# A nanobody against endoribonuclease YbeY

Target, YbeY from Actinomycetota: MTVQIIDEQGSPVDHGLLGRLAGGVLAGEGYGRNCLVDVTLVPEGQMAEMNFRHRGYRGPTDVLAFPLQVMEPGDGVAGGGESGPPLHLGDIVIAPDYVTRQAARVGTRLSEEMGLMVVHGVLHLLGYRHDSDSEAEVMEQRERRHLAREGLKRR

Starting nanobody: QVQLVESGGGLVQAGGSLRLSCAASGYKLFLFSMGWYRQAPGKERELVAGINLNLGRKYYADSVKGRFTISRDNAKNTVYLQMNSLKPEDTAVYYCAAIVNYPGDRRYWGQGTQVTVSS

In silico complex, binder last:
């Protein structure tokens, strides 16, 4: 299995759903089962420390991605064989207690918000960006597609 | 901008050991991860070992697991690659890389250092 969920916090989280979503994004974007992604669930305070080092902002955020490879959209289809050595893509870090408050604030289900964070993080590791309106629209379209495979909606 | 300074390569007999070092600097940039890559003649560059600088989590290629160990010195922003039980197949140019979030998630490479393992 190409996805590992590492839970370092106390809020209940559906690990199976997150693993299926992350693996589904990898497969749906053309990457073989030899690609590795770690998803780490952390307390909000730890997220705040990482966010400060990562982006220079104080306070928590919902998800951070720490790539080990520099990928571009479409690389999985163009060159990703299943017979090569394992490709370590990197880490995704999520703060479930922060995501819970976000879900309540915007009126969405926790499973949909957590699912969005995982899908968003993996797409980021695969080179998708949201720096422009056109990039954001592409990424949002991909997010909707990947979430829909598990019966989830994007907010 | 990130600068990477590599050292420790050389010629060694099969079964021997080498330690590579890679110091990263760039006070205005945040580091996400650092890693060692290698490229043998006629082959593509491959990740050998990586470390997430925030989590401390380590990754190894299957071909080097149990023989290579990546480590870091947080105070010096330096990573090391301890290479034990070296094989002729480990002969390659070894590159240090850092991935940083400075517009568009960029990878910065060191100059490379040759490791040659003689039989």
């Amino acid at each position: 299995m190409t996805v590992q969920i590492i839970d370092e916090q106390g809020s209940p989280v559906d690990h199976g759903l997150l693993g299926r979503l992350a693996g589904g994004v990898l497969a749906g974007e053309g990457y073989g089962r030899n690609c590795l992604v770690d998803v780490t669930l952390v307390p909000e305070g730890q997220m705040a420390e990482m966010n400060f080092r990562h982006r220079g902002y104080r306070g928590p955020t919902d998800v951070l991605a720490f790539p080990l490879q520099v990928m571009e959209p479409g690389d999985g289809v163009a060159g990703g064989g299943e017979s090569g050595p394992p490709l370590h893509l990197g880490d995704i870090v999520i703060a479930p207690d922060y995501v819970t408050r976000q879900a309540a604030r915007v009126g969405t289900r926790l499973s949909e918000e957590m699912g969005l964070m995982v899908v968003h993080g993996v797409l980021h590791l695969l080179g998708y960006r949201h720096d422009s309106d056109s990039e954001a629209e592409v990424m949002e379209q991909r997010e909707r597609r990947h979430l829909a495979r598990e019966g989830l909606k994007r907010r | 901008q990130v600068q990477l300074v590599e050292s420790g390569g050389g010629l060694v007999q099969a079964g021997g050991s080498l330690r590579l070092s890679c110091a990263a600097s760039g006070y205005k940039l945040f580091l996400f991860s650092m890693g060692w890559y290698r490229q043998a003649p006629g082959k593509e560059r491959e990740l050998v070992a990586g470390i997430n600088l925030n989590l401390g989590r380590k990754y190894y290629a299957d071909s080097v697991k149990g023989r290579f160990t990546i480590s870091r010195d947080n105070a010096k922003n330096t990573v090391y690659l301890q290479m034990n039980s070296l094989k002729p197949e480990d002969t390659a140019v070894y590159y240090c890389a850092a991935i940083v979030n400075y517009p568009g998630d960029r990878r910065y490479w060191g100059q490379g250092t040759q490791v040659t393992v003689s039989s």

The site on YbeY comprised a helical stretch around Met50 to Arg55, a strand and loop running from Ala65 to Val70, and nearby strand residues including Asp38, Thr40, Asp91 and Val93. Numbering runs sequentially along each chain, not by an antibody scheme, and every edit refers to the binder. All structures and outcomes here came from computation, not from experiment. The starting nanobody could not be placed reliably on the target.

## CDR1 and CDR2 around target Phe66

S33I, in CDR1, ranked about level with the starting design. The new isoleucine lay against target Phe66, Pro67 and Leu68, a plausible nonpolar setting for it, but this brought no overall gain and the edit was set aside.

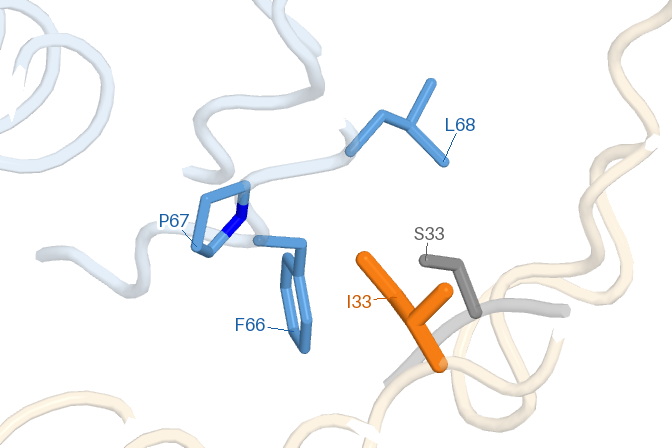
S33I beside target Phe66, Pro67 and Leu68, with the old side chain gray, the new one orange and target residues blue. Here and below, any dashes link polar atoms that lie close in one sampled model; the description keeps to bonds found in a majority of the models.

F32Y, one position earlier, ranked better than the start and became the best design so far. Where the phenylalanine had had no dependable placement, the tyrosine rested on target His54, Phe66 and Pro67. Tyrosine keeps the aromatic ring and adds a hydroxyl, which may suit a surface that mixes rings with polar groups.

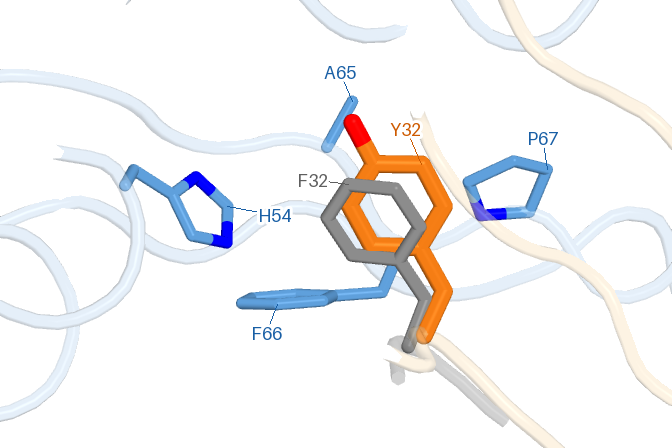
F32Y with target His54, Ala65, Phe66 and Pro67.

N54I, in CDR2, ranked far better and was carried forward. The asparagine had hydrogen-bonded to target Arg53 and touched Phe66, whereas the isoleucine packed against Met50, Arg53, His54 and Phe66. A branched hydrocarbon probably filled this space between helix and strand better than a small amide. The neighbors adjusted too: binder Tyr32 gained a hydrogen bond to the target's Pro67 backbone, and the backbone of binder Leu53 gained one to target Arg53, while binder Asn52 lost its bond to target Asp91.

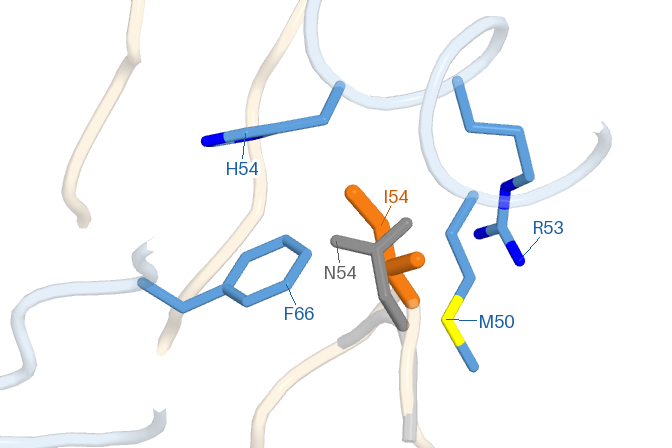
N54I among target Met50, Arg53, His54 and Phe66.

F30Y+Y32S+R57G ranked far worse than the best design so far, and no reliable pose remained. Binder Phe30 had covered target His54, Arg55 and Gly56, while binder Arg57, in CDR2, had made a hydrogen bond to target Thr40 and a salt bridge with Asp91. Glycine can supply neither interaction, and serine lacks the ring of binder Tyr32. Any of these changes could have contributed.

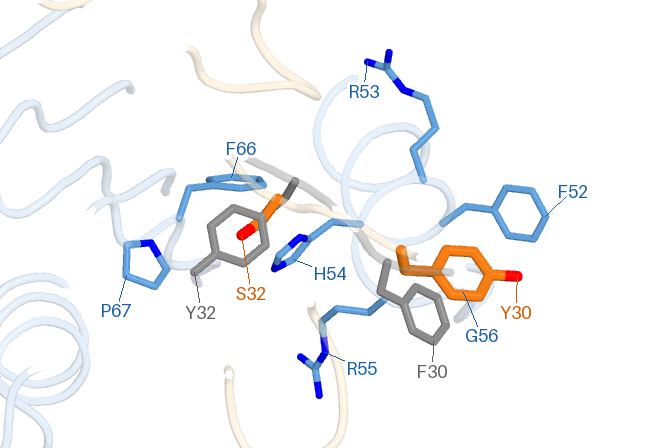
F30Y+Y32S near target Arg53, His54, Arg55, Gly56, Phe66 and Pro67.

## Target Pro67 and Asp91

The CDR3 edit D105F ranked worse. Aspartate and phenylalanine both packed on target Pro67, so the ring found no new partner. Meanwhile, the hydrogen bond to the Pro67 backbone passed from binder Tyr32 to Ser33, binder Phe30 left target Gly56, and framework Leu47 left target Leu68. In this setting, the larger residue seemed to shift the interface unfavorably.

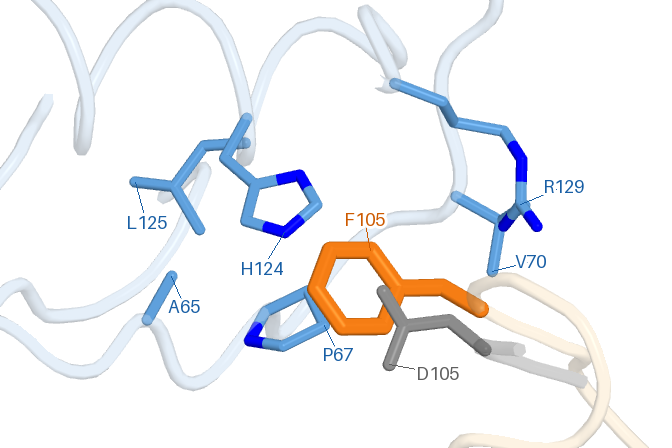
D105F with target Ala65, Pro67, Val70, His124, Leu125 and Arg129.

With N52D, in CDR2, the design ranked far worse and could no longer be positioned with confidence. The asparagine had only grazed target Phe66 and Asp91. Aspartate is nearly the same size but negatively charged, so repulsion from target Asp91 is a likely explanation. Even a lightly contacting position can be sensitive to charge.

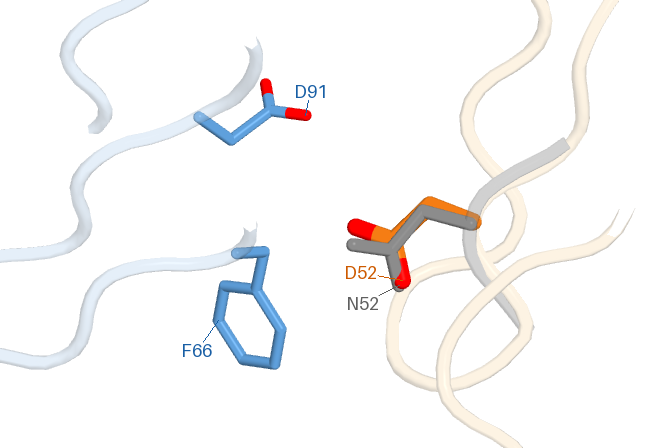
N52D laid onto the earlier design's pose, beside target Phe66 and Asp91.

Y32F+Y59W+N101F was expected to hurt greatly, and it too left the pose uncertain. Binder Tyr59, in CDR2, had packed on target Leu68 and Asp91 and hydrogen-bonded to the latter. Binder Asn101, in CDR3, had bonded to the target's His54 backbone. The edits removed the polar groups of both, along with the Tyr32 hydroxyl, although the variant could not show which loss mattered most.

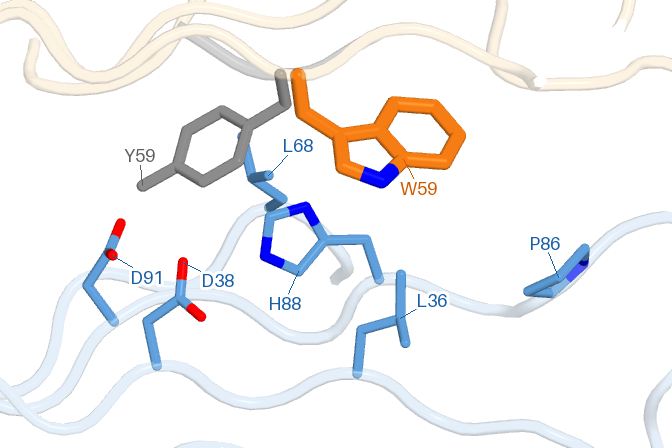
Y59W near target Asp38, Leu68, His88 and Asp91.

## The target helix around His54

N101L ranked far worse. The leucine packed on target His54 and Arg55, but could not reproduce the asparagine's hydrogen bond to the His54 backbone. The backbone bond from binder Leu53 to target Arg53 also disappeared. Since the two side chains are similar in size, the amide was probably what this spot needed.

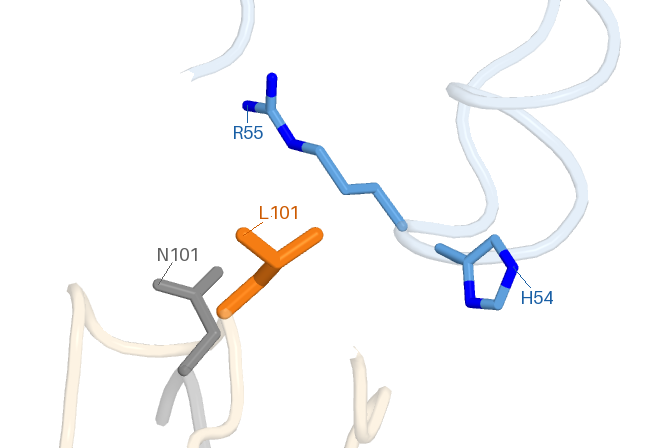
N101L beside target His54 and Arg55.

Back in CDR1, F30M also ranked far worse. The phenylalanine had lain across target His54, Arg55 and Gly56, but the methionine kept no stable contact. Binder Tyr32 lost its hydrogen bond to target Pro67, and binder Ile54 slipped off target His54. A flexible chain apparently could not stand in for a flat ring.

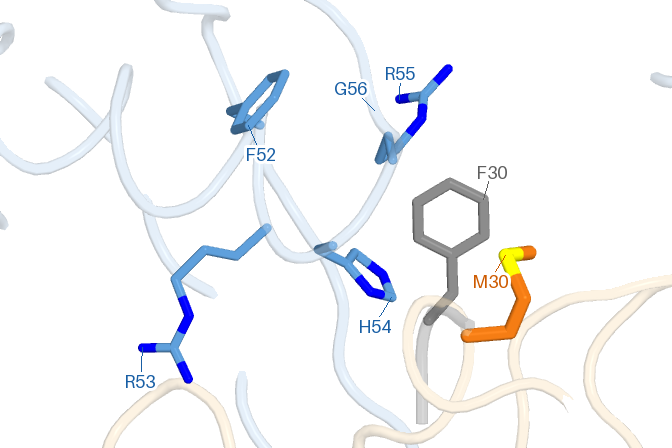
F30M with target Phe52, Arg53, His54, Arg55 and Gly56.

F30S was expected to hurt, though less severely. Serine only brushed target His54, giving up most of the surface the ring had covered. No neighboring contacts were lost this time, which may be why it fared less badly than methionine.

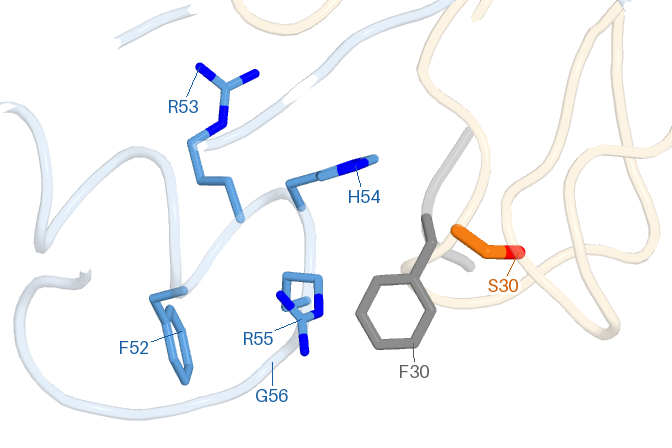
F30S with target Phe52, Arg53, His54, Arg55 and Gly56.

L53Y, in CDR2, ranked worse. Leucine and tyrosine both hydrogen-bonded to target Arg53 through their backbone, so the ring added no direct contact. Binder Ile54 gained a backbone bond to the same arginine, but binder Tyr32 stopped packing on target Pro67, and binder Leu47 on target Leu68. The cost was probably indirect.

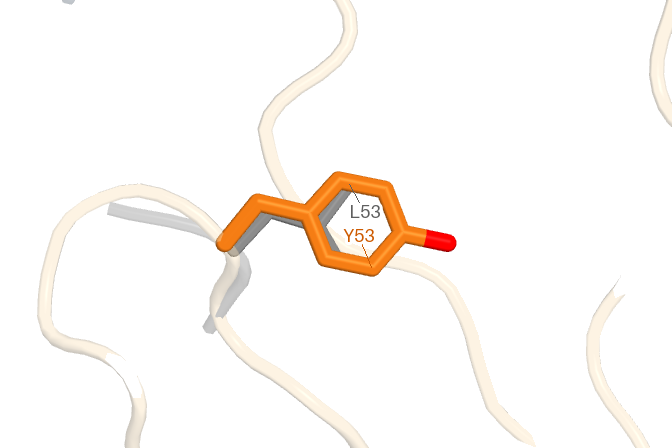
L53Y, with no target residue near enough to be drawn.

The combination I54L+N101F+D105F ranked far worse. Binder Leu54 retained target Met50, His54 and Phe66 but missed Arg53, which isoleucine had reached. Binder Phe101 lost the asparagine's hydrogen bond and made no lasting contact, while Phe105 stayed on target Pro67. Because edits at binder positions 101 and 105 had already ranked worse alone, this said little about leucine at 54.

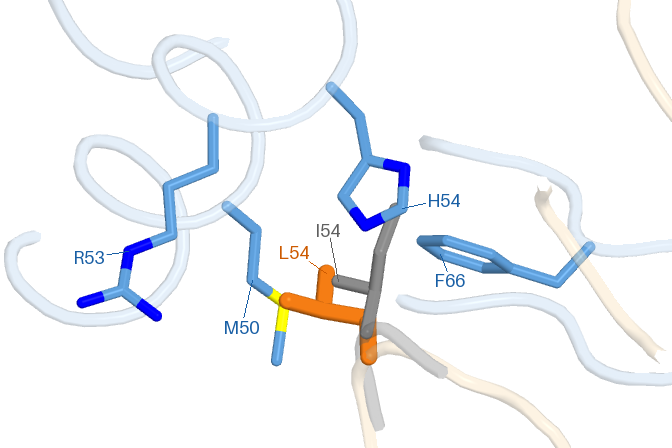
I54L among target Met50, Arg53, His54 and Phe66.

## The surface from the helix to target Val70

D105Y was expected to hurt substantially. The tyrosine kept the aspartate's contact with target Pro67 and added a hydrogen bond to the Ala65 backbone. However, the rearrangement seen with D105F returned, including the loss of binder Tyr32's bond to target Pro67. The new bond evidently did not compensate, and the contacts left unexplained why tyrosine fared worse than phenylalanine.

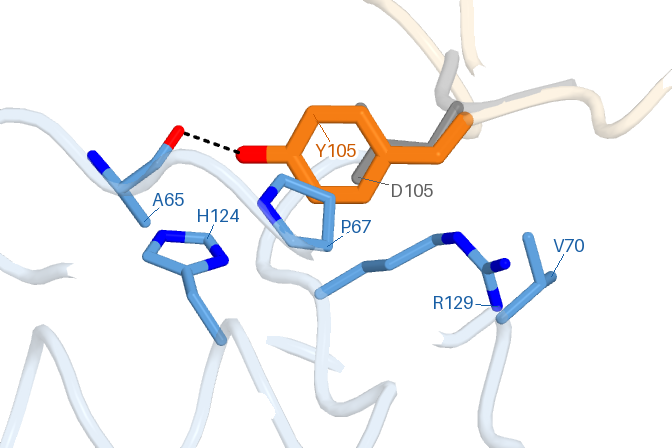
D105Y with target Ala65, Pro67, Val70, His124 and Arg129.

Y32N+G104W ranked far worse. Binder Asn32 touched only target Phe66, giving up the tyrosine's contacts with His54 and Pro67. In CDR3, Trp104 reached target Arg129, where glycine had made no regular contact. Binder Ile54 and Asn101 also lost their packing and hydrogen bond, respectively, with target His54. A looser hold on the helix may explain the result, but neither edit was tested alone.

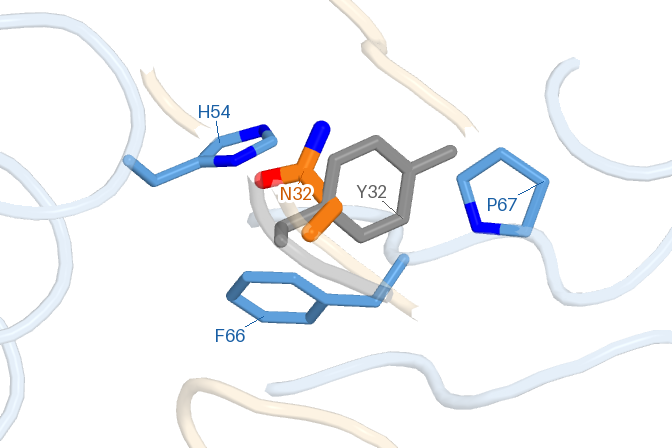
Y32N beside target His54, Phe66 and Pro67.

For F30L+I54V+R57Y, the ranking was far worse and the model gave no trustworthy pose. The edits took away the ring over target His54 to Gly56, shortened the side chain between target Met50 and Phe66, and removed the positive charge paired with target Asp91. Each was a plausible loss, though their shares could not be separated.

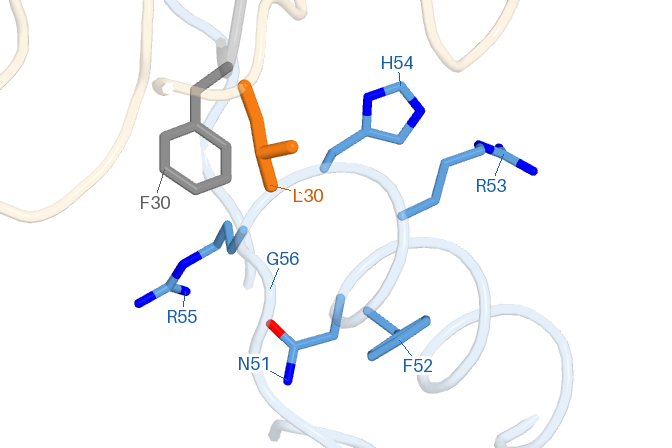
F30L near target Arg53, His54, Arg55 and Gly56.

I99M+P103G, both in CDR3, ranked better and became the best design so far. Binder Ile99 had packed on target Leu68 and Val70, whereas the methionine kept only Leu68. Neither proline nor glycine at binder position 103 touched the target consistently. Binder Leu47 also left target Leu68, and binder Arg107 left target Val70, so the contacts did not explain the gain. A more flexible loop may have settled more comfortably, but neither edit could be credited separately.

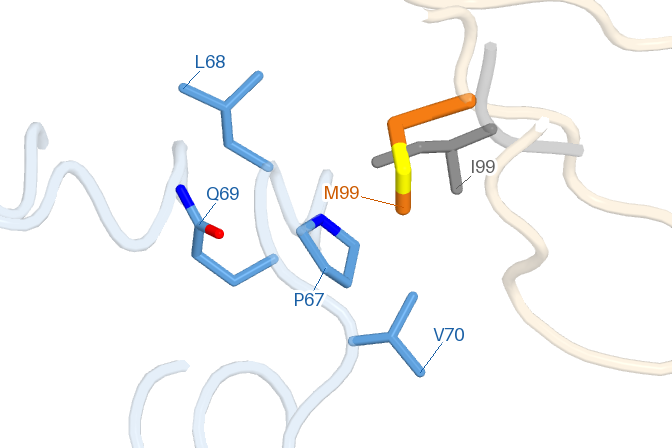
I99M with target Pro67, Leu68, Gln69 and Val70.

S33I+D105F+R107Q was expected to help and was kept. Binder Ile33 packed on target Leu68, which serine had hardly reached, and Phe105 sat on target Pro67 as aspartate had. In CDR3, Gln107 gave up the arginine's hydrogen bonds to target Gln69 and the Leu68 backbone, only skimming Leu68 and Val70, while binder Met99 gained contact with target Gln69. Alone in earlier backgrounds, S33I had made little difference and D105F had ranked worse. The gain may therefore have come from R107Q, from the combination, or from the changes already carried forward.

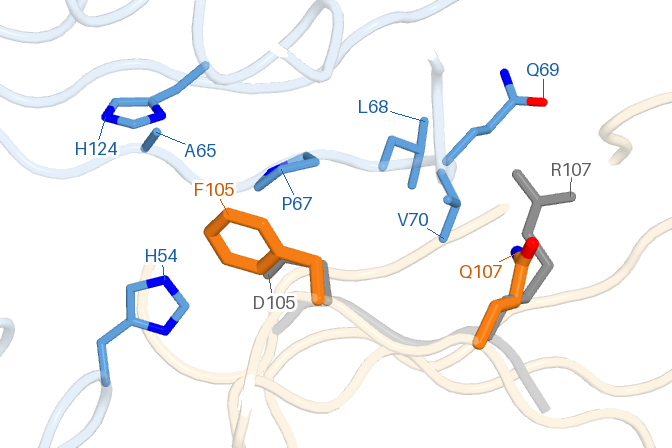
D105F+R107Q with target His54, Ala65, Pro67, Leu68, Gln69 and Val70.

## What YbeY wants from a binder

The best design overall carried F32Y+S33I+N54I+I99M+P103G+D105F+R107Q. It ranked far better than the start, and its predicted interface was confident.

Its sequence: QVQLVESGGGLVQAGGSLRLSCAASGYKLFLYIMGWYRQAPGKERELVAGINLILGRKYYADSVKGRFTISRDNAKNTVYLQMNSLKPEDTAVYYCAAMVNYGGFRQYWGQGTQVTVSS

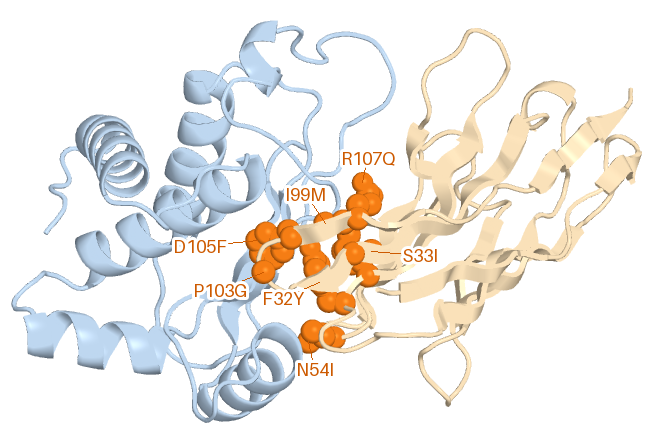
The final complex, with the target pale blue, the binder pale orange and side chains that differ from the start as orange spheres.

The predictions favored a nonpolar center around target Met50, His54, Phe66 and Pro67. On the binder, that meant a branched hydrophobic isoleucine at 54, a tyrosine at 32 for packing and a backbone hydrogen bond, and a phenylalanine ring at 30 over the end of the helix. Binder Leu55, never varied, extended this packing to target Val93. Binder Ile33, Met99 and Phe105 covered target Pro67 to Val70, although their support came only from combined edits.

Around that center, the predictions favored matched polar groups. Binder Asn101 supplied an amide for the target's His54 backbone. Binder Arg57 and Tyr59 offered a positive charge and a hydroxyl to target Asp91, though neither was changed in isolation.

They disfavored a negative charge at binder position 52, methionine or serine at 30, a nonpolar residue at 101, and tyrosine at 53 or 105. Phenylalanine at 105 ranked worse alone yet belonged to the best design, so it is best judged together with its neighbors.